The target was the regulatory protein RecX from Desulfuromonas sp., possibly a single domain of it.

Target sequence: MRNSRSTESDPRAAALRLLTGRDRSEAEVQKKLLQFGFSAEQAEDARNYCREYGYLDDQRYALDRARMLIRSGCGVGAKVLLDLRRRGIEESMAQAALAQAGEEFDTLALLQEQLERRFPGFDYRRANDKLKRRVVSYFQRRGYLLDQIFSVLHGNGESS

Starting nanobody, numbered sequentially along the chain: QVQLQESGGGLVQAGGSLRLSCAASGSIFEILGMGWYRQAPGKQRELLASILAGGRKLYADSVKDRFTISRDNAKNTVYLQINSLKPEDTAVYYCNSLILLYDGDVGAYWGQGTQVTVSS

The two are predicted to dock like this:
Amino acid sequence: MRNSRSTESDPRAAALRLLTGRDRSEAEVQKKLLQFGFSAEQAEDARNYCREYGYLDDQRYALDRARMLIRSGCGVGAKVLLDLRRRGIEESMAQAALAQAGEEFDTLALLQEQLERRFPGFDYRRANDKLKRRVVSYFQRRGYLLDQIFSVLHGNGESS
Amino acid sequence: QVQLQESGGGLVQAGGSLRLSCAASGSIFEILGMGWYRQAPGKQRELLASILAGGRKLYADSVKDRFTISRDNAKNTVYLQINSLKPEDTAVYYCNSLILLYDGDVGAYWGQGTQVTVSS
């Protein structure tokens, strides 16, 4: 197993290798390069180099990350914003990414799909209070709003 | 010392396709990434697609549905398949490569460019 620290003496090569596996934010690359023992100036130089050639781009990262989180069912809305902030994405950029990515998805349809997959056979009218609370909490923690959740849950037991 | 050779450009009708090629040769320890750019007259050079050493691909949003990047590691060659071409795609297309040299430095190398012209 290789040590998590880079053996590269060149900060630009180290940065490019970090990006071979997946896209990363500027903040993630900076943090990794400092952990590898590069100076702040070396890390900044490497990030500038990667940005010049398009291998590092926070705007692209934020949009792609938002799309992935929504598509995979990991989160919507405020949950996506929290994730992007933790990745070092500037607030206005995170908001723009969420807005653009969110327009590509039908939030209620995603909620319905997740409900069917995670709670198969769930029927709101027949479920006991403990199960109802579990289902509601599950979706709240993923960033869905209560009106969205109940819109789907109340329709789940109706044929018309 | 390191040379990039593009090919595959030309004149094509709107709606058509081309496959661009870029071969890297010379004193190369490792190719860290290869990418395709284009520059139309009076415009800035724009990144279209790139592929990194691990095989991860990047696409500009403007082309991701029409363009496909691929590589042949044995030949140090990257390809760009460009489909559903529009007159707006008319430009000089450049290959770029970020290459680790045997002396430990990373160099950026550009090809001479290949013209793509899309007639209406």
């Amino acid at each position: 197993m290789r040590n998590s620290r880079s053996t590269e003496s060149d900060p630009r090569a180290a940065a490019l290798r970090l990006l071979t596996g997946r896209d990363r934010s500027e903040a993630e690359v900076q943090k990794k390069l400092l952990q590898f023992g590069f100076s702040a100036e070396q890390a900044e130089d490497a990030r500038n180099y990667c940005r010049e050639y398009g291998y590092l781009d926070d705007q692209r990262y934020a949009l792609d990350r938002a799309r992935m989180l929504i598509r995979s069912g990991c989160g919507v809305g405020a949950k996506v914003l929290l994730d992007l902030r933790r990745r070092g994405i500037e607030e206005s950029m995170a908001q723009a990414a969420l807005a653009q990515a969110g327009e590509e998805f039908d939030t209620l349809a995603l909620l319905q799909e997740q409900l069917e997959r995670r709670f198969p056979g769930f029927d709101y009218r027949r479920a006991n209070d403990k199960l109802k609370r579990r289902v509601v909490s599950y979706f709240q923690r993923r960033g869905y709003l209560l009106d969205q959740i109940f819109s789907v849950l109340h329709g789940n037991g109706e044929s018309s | 010392q390191v040379q990039l050779q593009e090919s595959g450009g030309g004149l094509v009708q709107a709606g058509g396709s081309l496959r661009l090629s870029c071969a890297a040769s010379g004193s190369i320890f490792e190719i860290l990434g290869m990418g395709w750019y284009r520059q139309a007259p009076g415009k800035q050079r724009e990144l279209l697609a790139s592929i990194l050493a691990g095989g991860r691909k990047l696409y500009a949003d403007s082309v991701k549905d029409r363009f496909t990047i691929s590589r042949d590691n044995a030949k140090n060659t990257v390809y760009l398949q460009i489909n559903s071409l529009k007159p707006e795609d008319t430009a000089v297309y450049y290959c770029n490569s970020l290459i680790l040299l045997y002396d430990g430095d990373v160099g950026a190398y550009w090809g001479q460019g290949t013209q793509v012209t899309v007639s209406s």

All structures and binding outcomes here were computed, not measured.

Step 1 was A108W in CDR3, and the modelled interaction got much weaker. The alanine had rested against target Y53, whereas the tryptophan variant could not be placed reliably on the target. There may have been too little room for such a large ring. The starting design remained the parent.

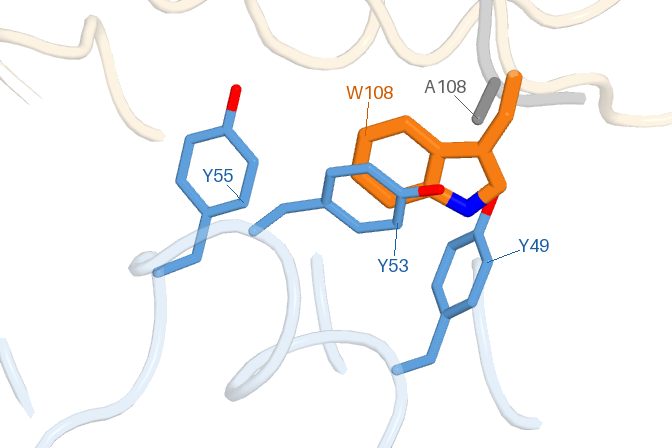
A108W laid onto the parent's pose near target Y49, Y53 and Y55, with the old side chain gray, the new one orange and target residues blue. Only one of the repeated predictions is pictured each time, with dashes for its possible hydrogen bonds; a bond that most other predictions lack is treated as absent in the text.

Step 2, G33A in CDR1, came out far ahead in the prediction. The glycine had only grazed target Y55, and the alanine packed against it. The added methyl group probably filled a small gap beside the aromatic ring, and it may also have steadied the backbone. G33A was carried forward.

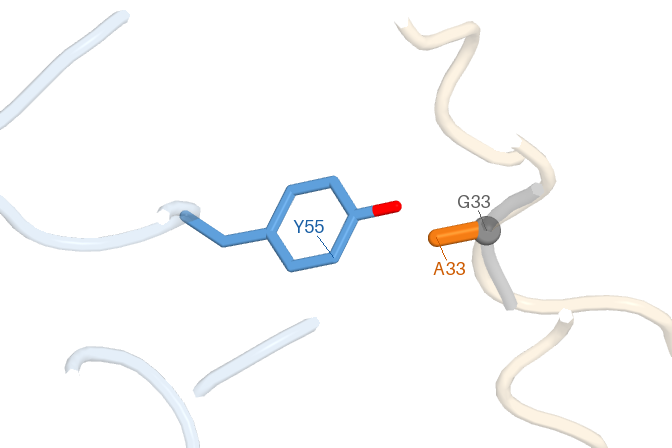
G33A beside target Y55.

Step 3 combined L32F in CDR1 with G104H in CDR3, and predicted affinity was far lower. In the parent, binder L32 lay against A13 and L16 on a target helix, while binder G104 hardly reached target D10. The variant had no dependable binding pose. Crowding by either new ring was possible, but the two effects could not be separated. Both substitutions were dropped.

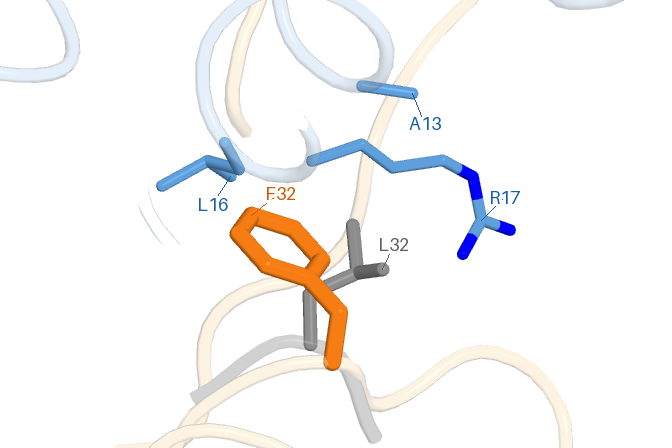
L32F laid onto the parent's pose near target A13, L16 and R17.

In step 4, F29N in CDR1 and L58K in CDR2 made the modelled interaction stronger. Binder position 29 had no persistent target contact with either side chain. At position 58, the leucine had packed on target R60, while the lysine formed a salt bridge with target D23 and a hydrogen bond to the backbone of target Y55. A long, positive side chain reaching an acidic loop residue was the likelier source of the gain, although it was not tested alone. Both substitutions joined the parent.

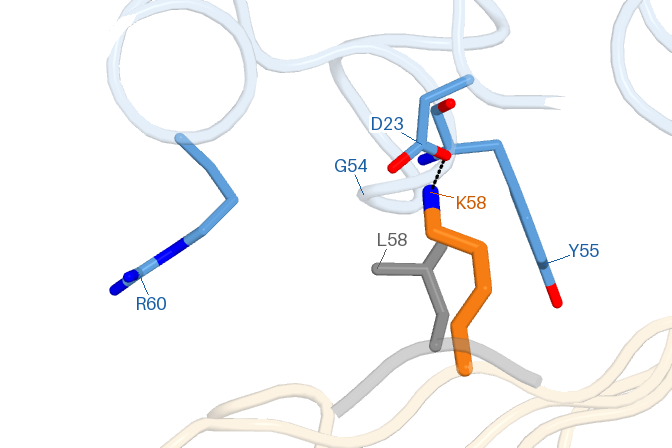
L58K among target D23, G54, Y55 and R60.

Step 5 made three CDR3 substitutions, N96L, L98I and G104P, and came out far behind in the prediction. Their own partners were unchanged: binder residue 96 still met target Y53, residue 98 still met target L16, Y49, Y53 and Y55, and residue 104 still skimmed target D10. Elsewhere, binder R56 lost its salt bridge to target D23, and binder K58 gained one to target D64 while coming close to the like-charged target R60. Altered loop shape may have disturbed this charge network, but no single substitution could be blamed. The parent was kept.

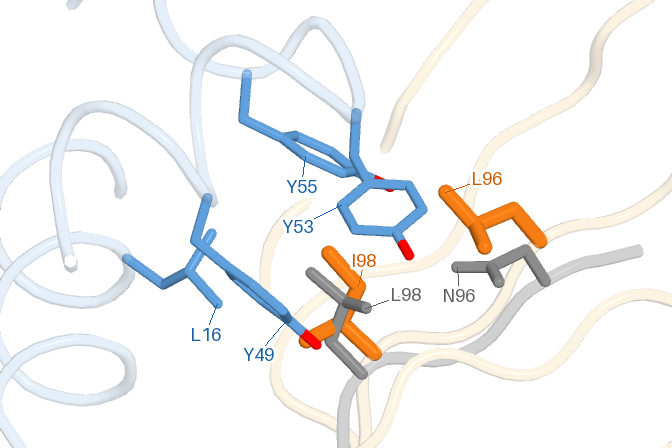
L98I and N96L with target L16, Y49, Y53 and Y55.

With D105R in CDR3, step 6 left predicted affinity about the same. The aspartate had sat near target D10, an unfavorable pairing of negative charges. Arginine removed that pairing but made only glancing contact, without a salt bridge, and binder R56 stopped packing on target T20. Reversing the charge was evidently not enough, and the substitution was not retained.

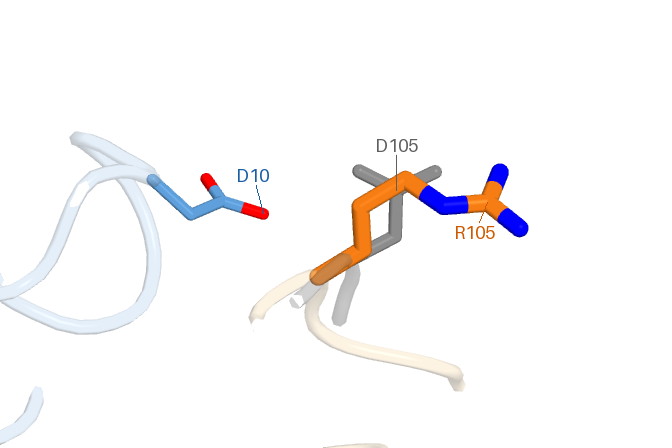
D105R near target D10.

Step 7 was A108F, for which the modelled interaction was much weaker. Where the alanine had touched target Y53, the phenylalanine packed on both Y49 and Y53 and made a backbone-to-backbone hydrogen bond with target S4. However, the nanobody shifted on the target. Binder L32 left target L16, binder L98 left target Y53, and the salt bridge from binder D61 to target R67 broke. As with tryptophan, the ring seemed too large for the original fit, and new contacts elsewhere did not compensate. The alanine stayed.

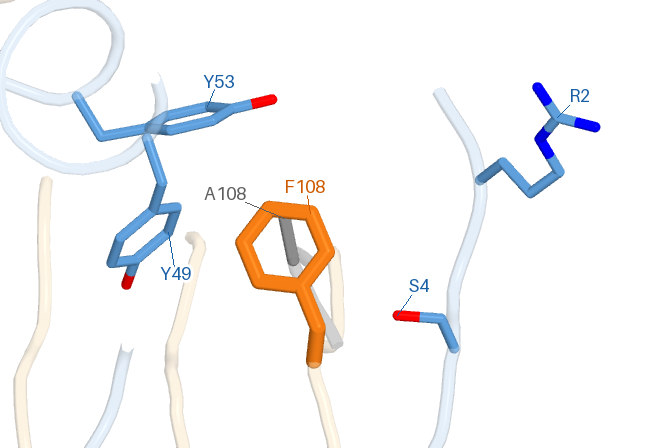
A108F with target R2, S4, Y49 and Y53.

In step 8, R56E in CDR2 sent predicted affinity much lower. The arginine had hydrogen-bonded to the backbone of target L19, packed along T20, R22 and D23, and formed a salt bridge with D23. The glutamate kept only target R22 as a partner, packing on it and hydrogen-bonding to its backbone. This loop appeared to suit a long, positive hydrogen-bond donor, since glutamate can neither donate to backbone carbonyls nor pair with an aspartate. The parent was unchanged.

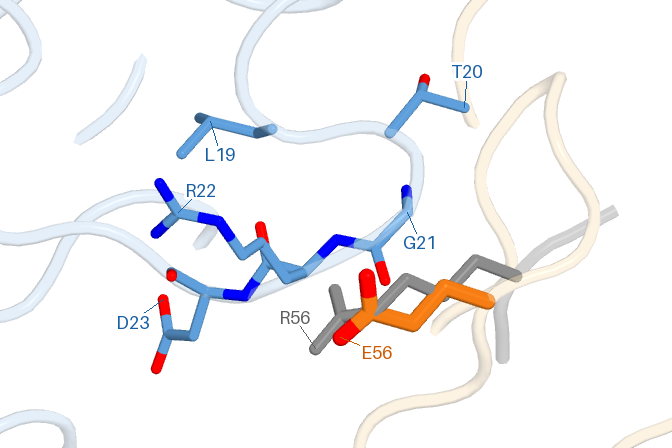
R56E alongside target L19, T20, G21, R22 and D23.

Step 9 brought together G54N in CDR2 with L101N and D105Y in CDR3, and it came out ahead in the prediction. Binder G54 had scarcely touched target T20, whereas the asparagine packed on it and hydrogen-bonded to its backbone. Binder position 101 had no lasting contact before or after. At position 105, tyrosine replaced the like-charge pairing with packing against target D10. Binder V106 also reached target L16, although binder L52 and R56 lost packing on target L19 and T20, respectively. The new contacts at 54 and 105 were both plausible contributors, but neither was isolated. All three substitutions were carried forward.

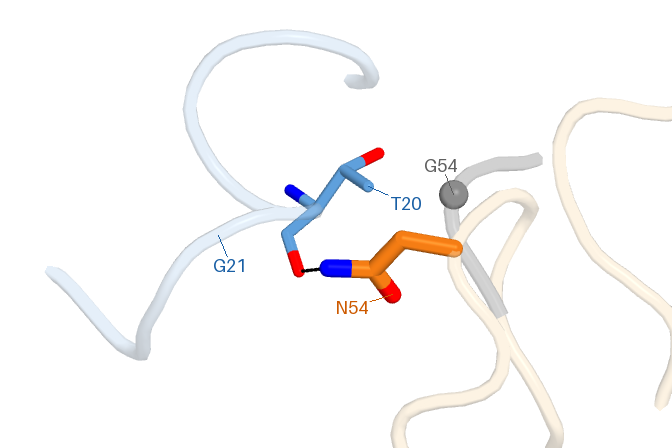
G54N next to target T20 and G21.

Step 10 tested L98I alone, and the modelled interaction got weaker. Isoleucine met the same target residues as leucine: L16, Y49, Y53 and Y55. Around it, binder V106 traded packing on target L16 for D10, binder Y105 left D10, and binder R56 lost a hydrogen bond to the backbone of target T20. Isoleucine branches closer to the backbone and may have sat differently in this hydrophobic patch, which would also fit step 5. Leucine was retained.

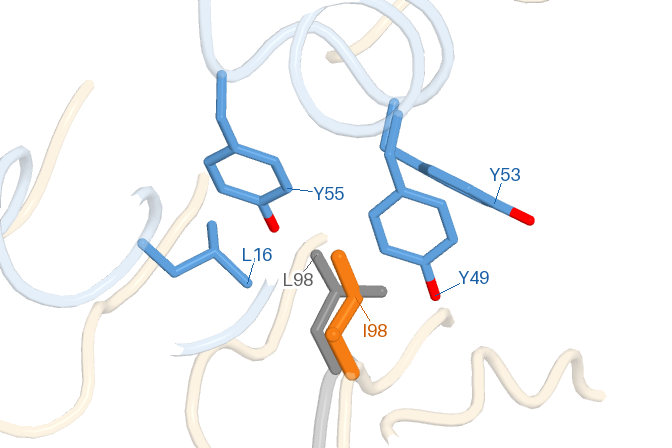
L98I among target L16, Y49, Y53 and Y55.

Step 11 paired L32F with A108K, and the variant fell far behind in the prediction. Binder residue 32 went from packing on target A13 and L16 to packing on L16 and R17, with a backbone hydrogen bond to target Y55. The lysine at 108 still touched target Y53 and added a salt bridge to target E52. But the binding pose moved: binder A33 lost target Y55, binder Y37 lost its packing and hydrogen bond to target Y53, and binder R56 approached the like-charged target R60. Either larger side chain could have displaced the nanobody. Neither was kept.

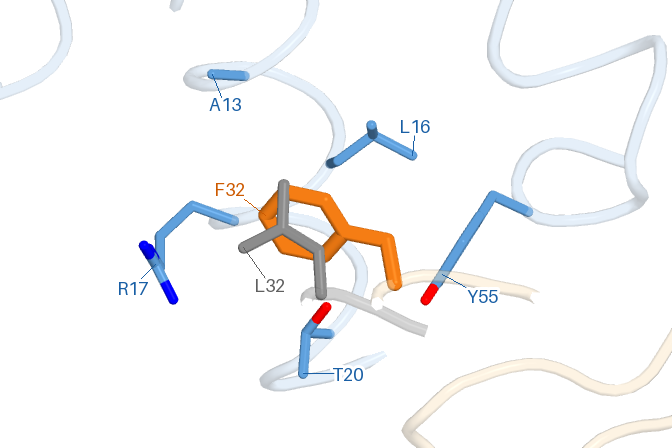
L32F with target A13, L16, R17, T20 and Y55.

For V106Y in CDR3, step 12, predicted affinity was far lower. The valine had nestled among target R12, A13, L16 and Y49, with its backbone hydrogen-bonded to target D10. With tyrosine, no trustworthy pose emerged. The site probably suited a compact hydrophobic side chain and could not hold the ring. The parent stood.

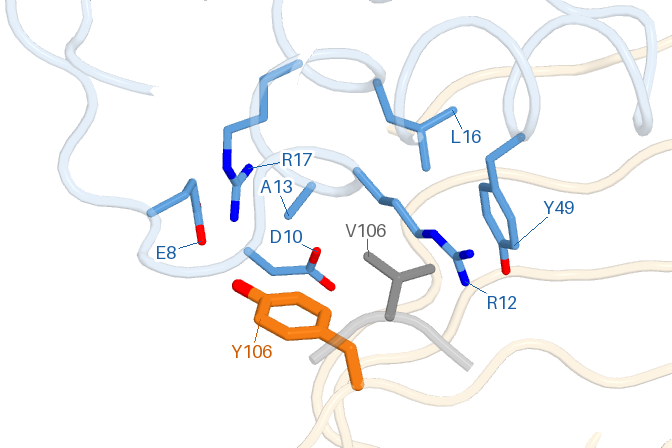
V106Y laid onto the parent's pose near target E8, D10, R12, A13, L16, R17 and Y49.

In step 13, G104V weakened the modelled interaction. The glycine had brushed target S9 and D10, and the valine brushed only D10. Binder L100 and D103 gained contacts with target A13 and S9, respectively, but binder Y105 and V106 lost their packing and backbone hydrogen bond to target D10. The branched side chain may have reshaped the loop at its neighbors' expense. It was not carried forward.

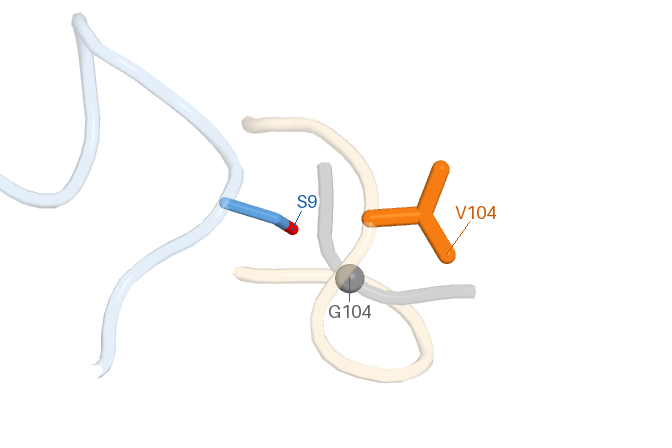
G104V near target S9.

Step 14, G104Q with G107S in CDR3, came out about level in the prediction. As before, binder residue 104 lay at the fringe of target S9 and D10, and residue 107 at the fringe of target Y49. Neither polar side chain found a firm partner. Glycine therefore seemed dispensable at 104, with glutamine perhaps easier on the backbone than valine. The parent was kept.

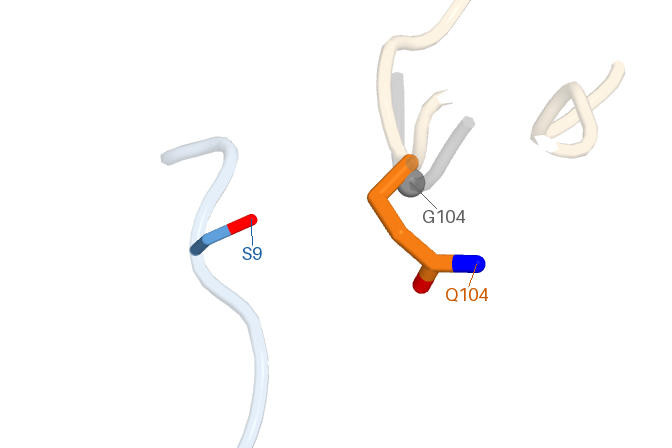
G104Q near target S9.

Step 15 made E30D and L32N in CDR1, and the modelled interaction became much weaker. Binder E30 had formed a salt bridge with target R17, and binder L32 had packed on target A13 and L16. Neither replacement held a stable contact, and binder Y59 and D61 also lost their bonds to target R60. Aspartate was probably too short and asparagine too polar for these sites, though their shares of the loss were unknown. Both were dropped.

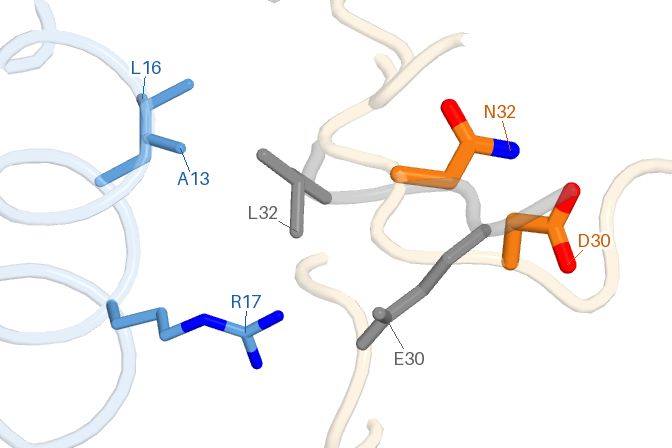
L32N and E30D with target A13, L16 and R17.

The best design overall came from step 9 and carried F29N, G33A, G54N, L58K, L101N and D105Y. Its interface was modelled with confidence, and its predicted affinity was far higher than that of the starting nanobody.

Final sequence: QVQLQESGGGLVQAGGSLRLSCAASGSINEILAMGWYRQAPGKQRELLASILANGRKKYADSVKDRFTISRDNAKNTVYLQINSLKPEDTAVYYCNSLILNYDGYVGAYWGQGTQVTVSS

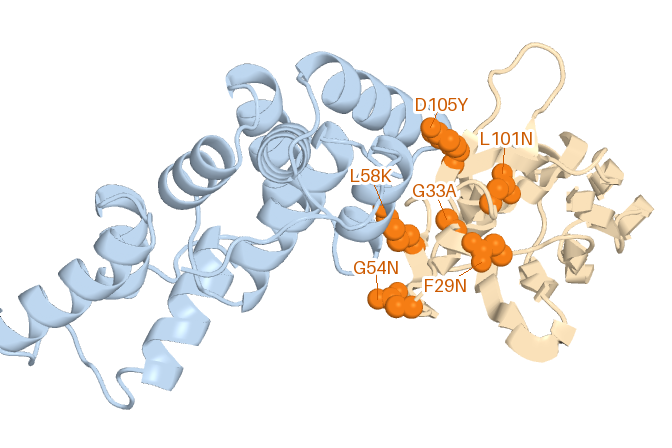
The whole final complex, with the target pale blue, the binder pale orange and side chains that differ from the start as orange spheres.

Against this target, the predictions favored a close, mostly hydrophobic fit over the surface formed by A13, L16, Y49, Y53 and Y55. On the binder, that meant alanine at 33 and 108, leucine at 32 and 98, and valine at 106, with Y37, N96 and W110 also resting on target Y53.

Around that core, they favored polar side chains that reached their partners: positive binder R56 and K58 for target D23, and negative binder E30 for target R17 and D61 for target R60 and R67. Binder N54 against the backbone of target T20 and binder Y105 against target D10 were favored as part of a combined change.

The substitutions to avoid, by these predictions, were large side chains at binder positions 106 and 108, a negative charge at 56, and branching near the backbone at 98 or 104. Replacing binder L32 also fared badly, though it was only tried alongside other changes. New contacts tended to help when they were added without moving the nanobody off its existing ones.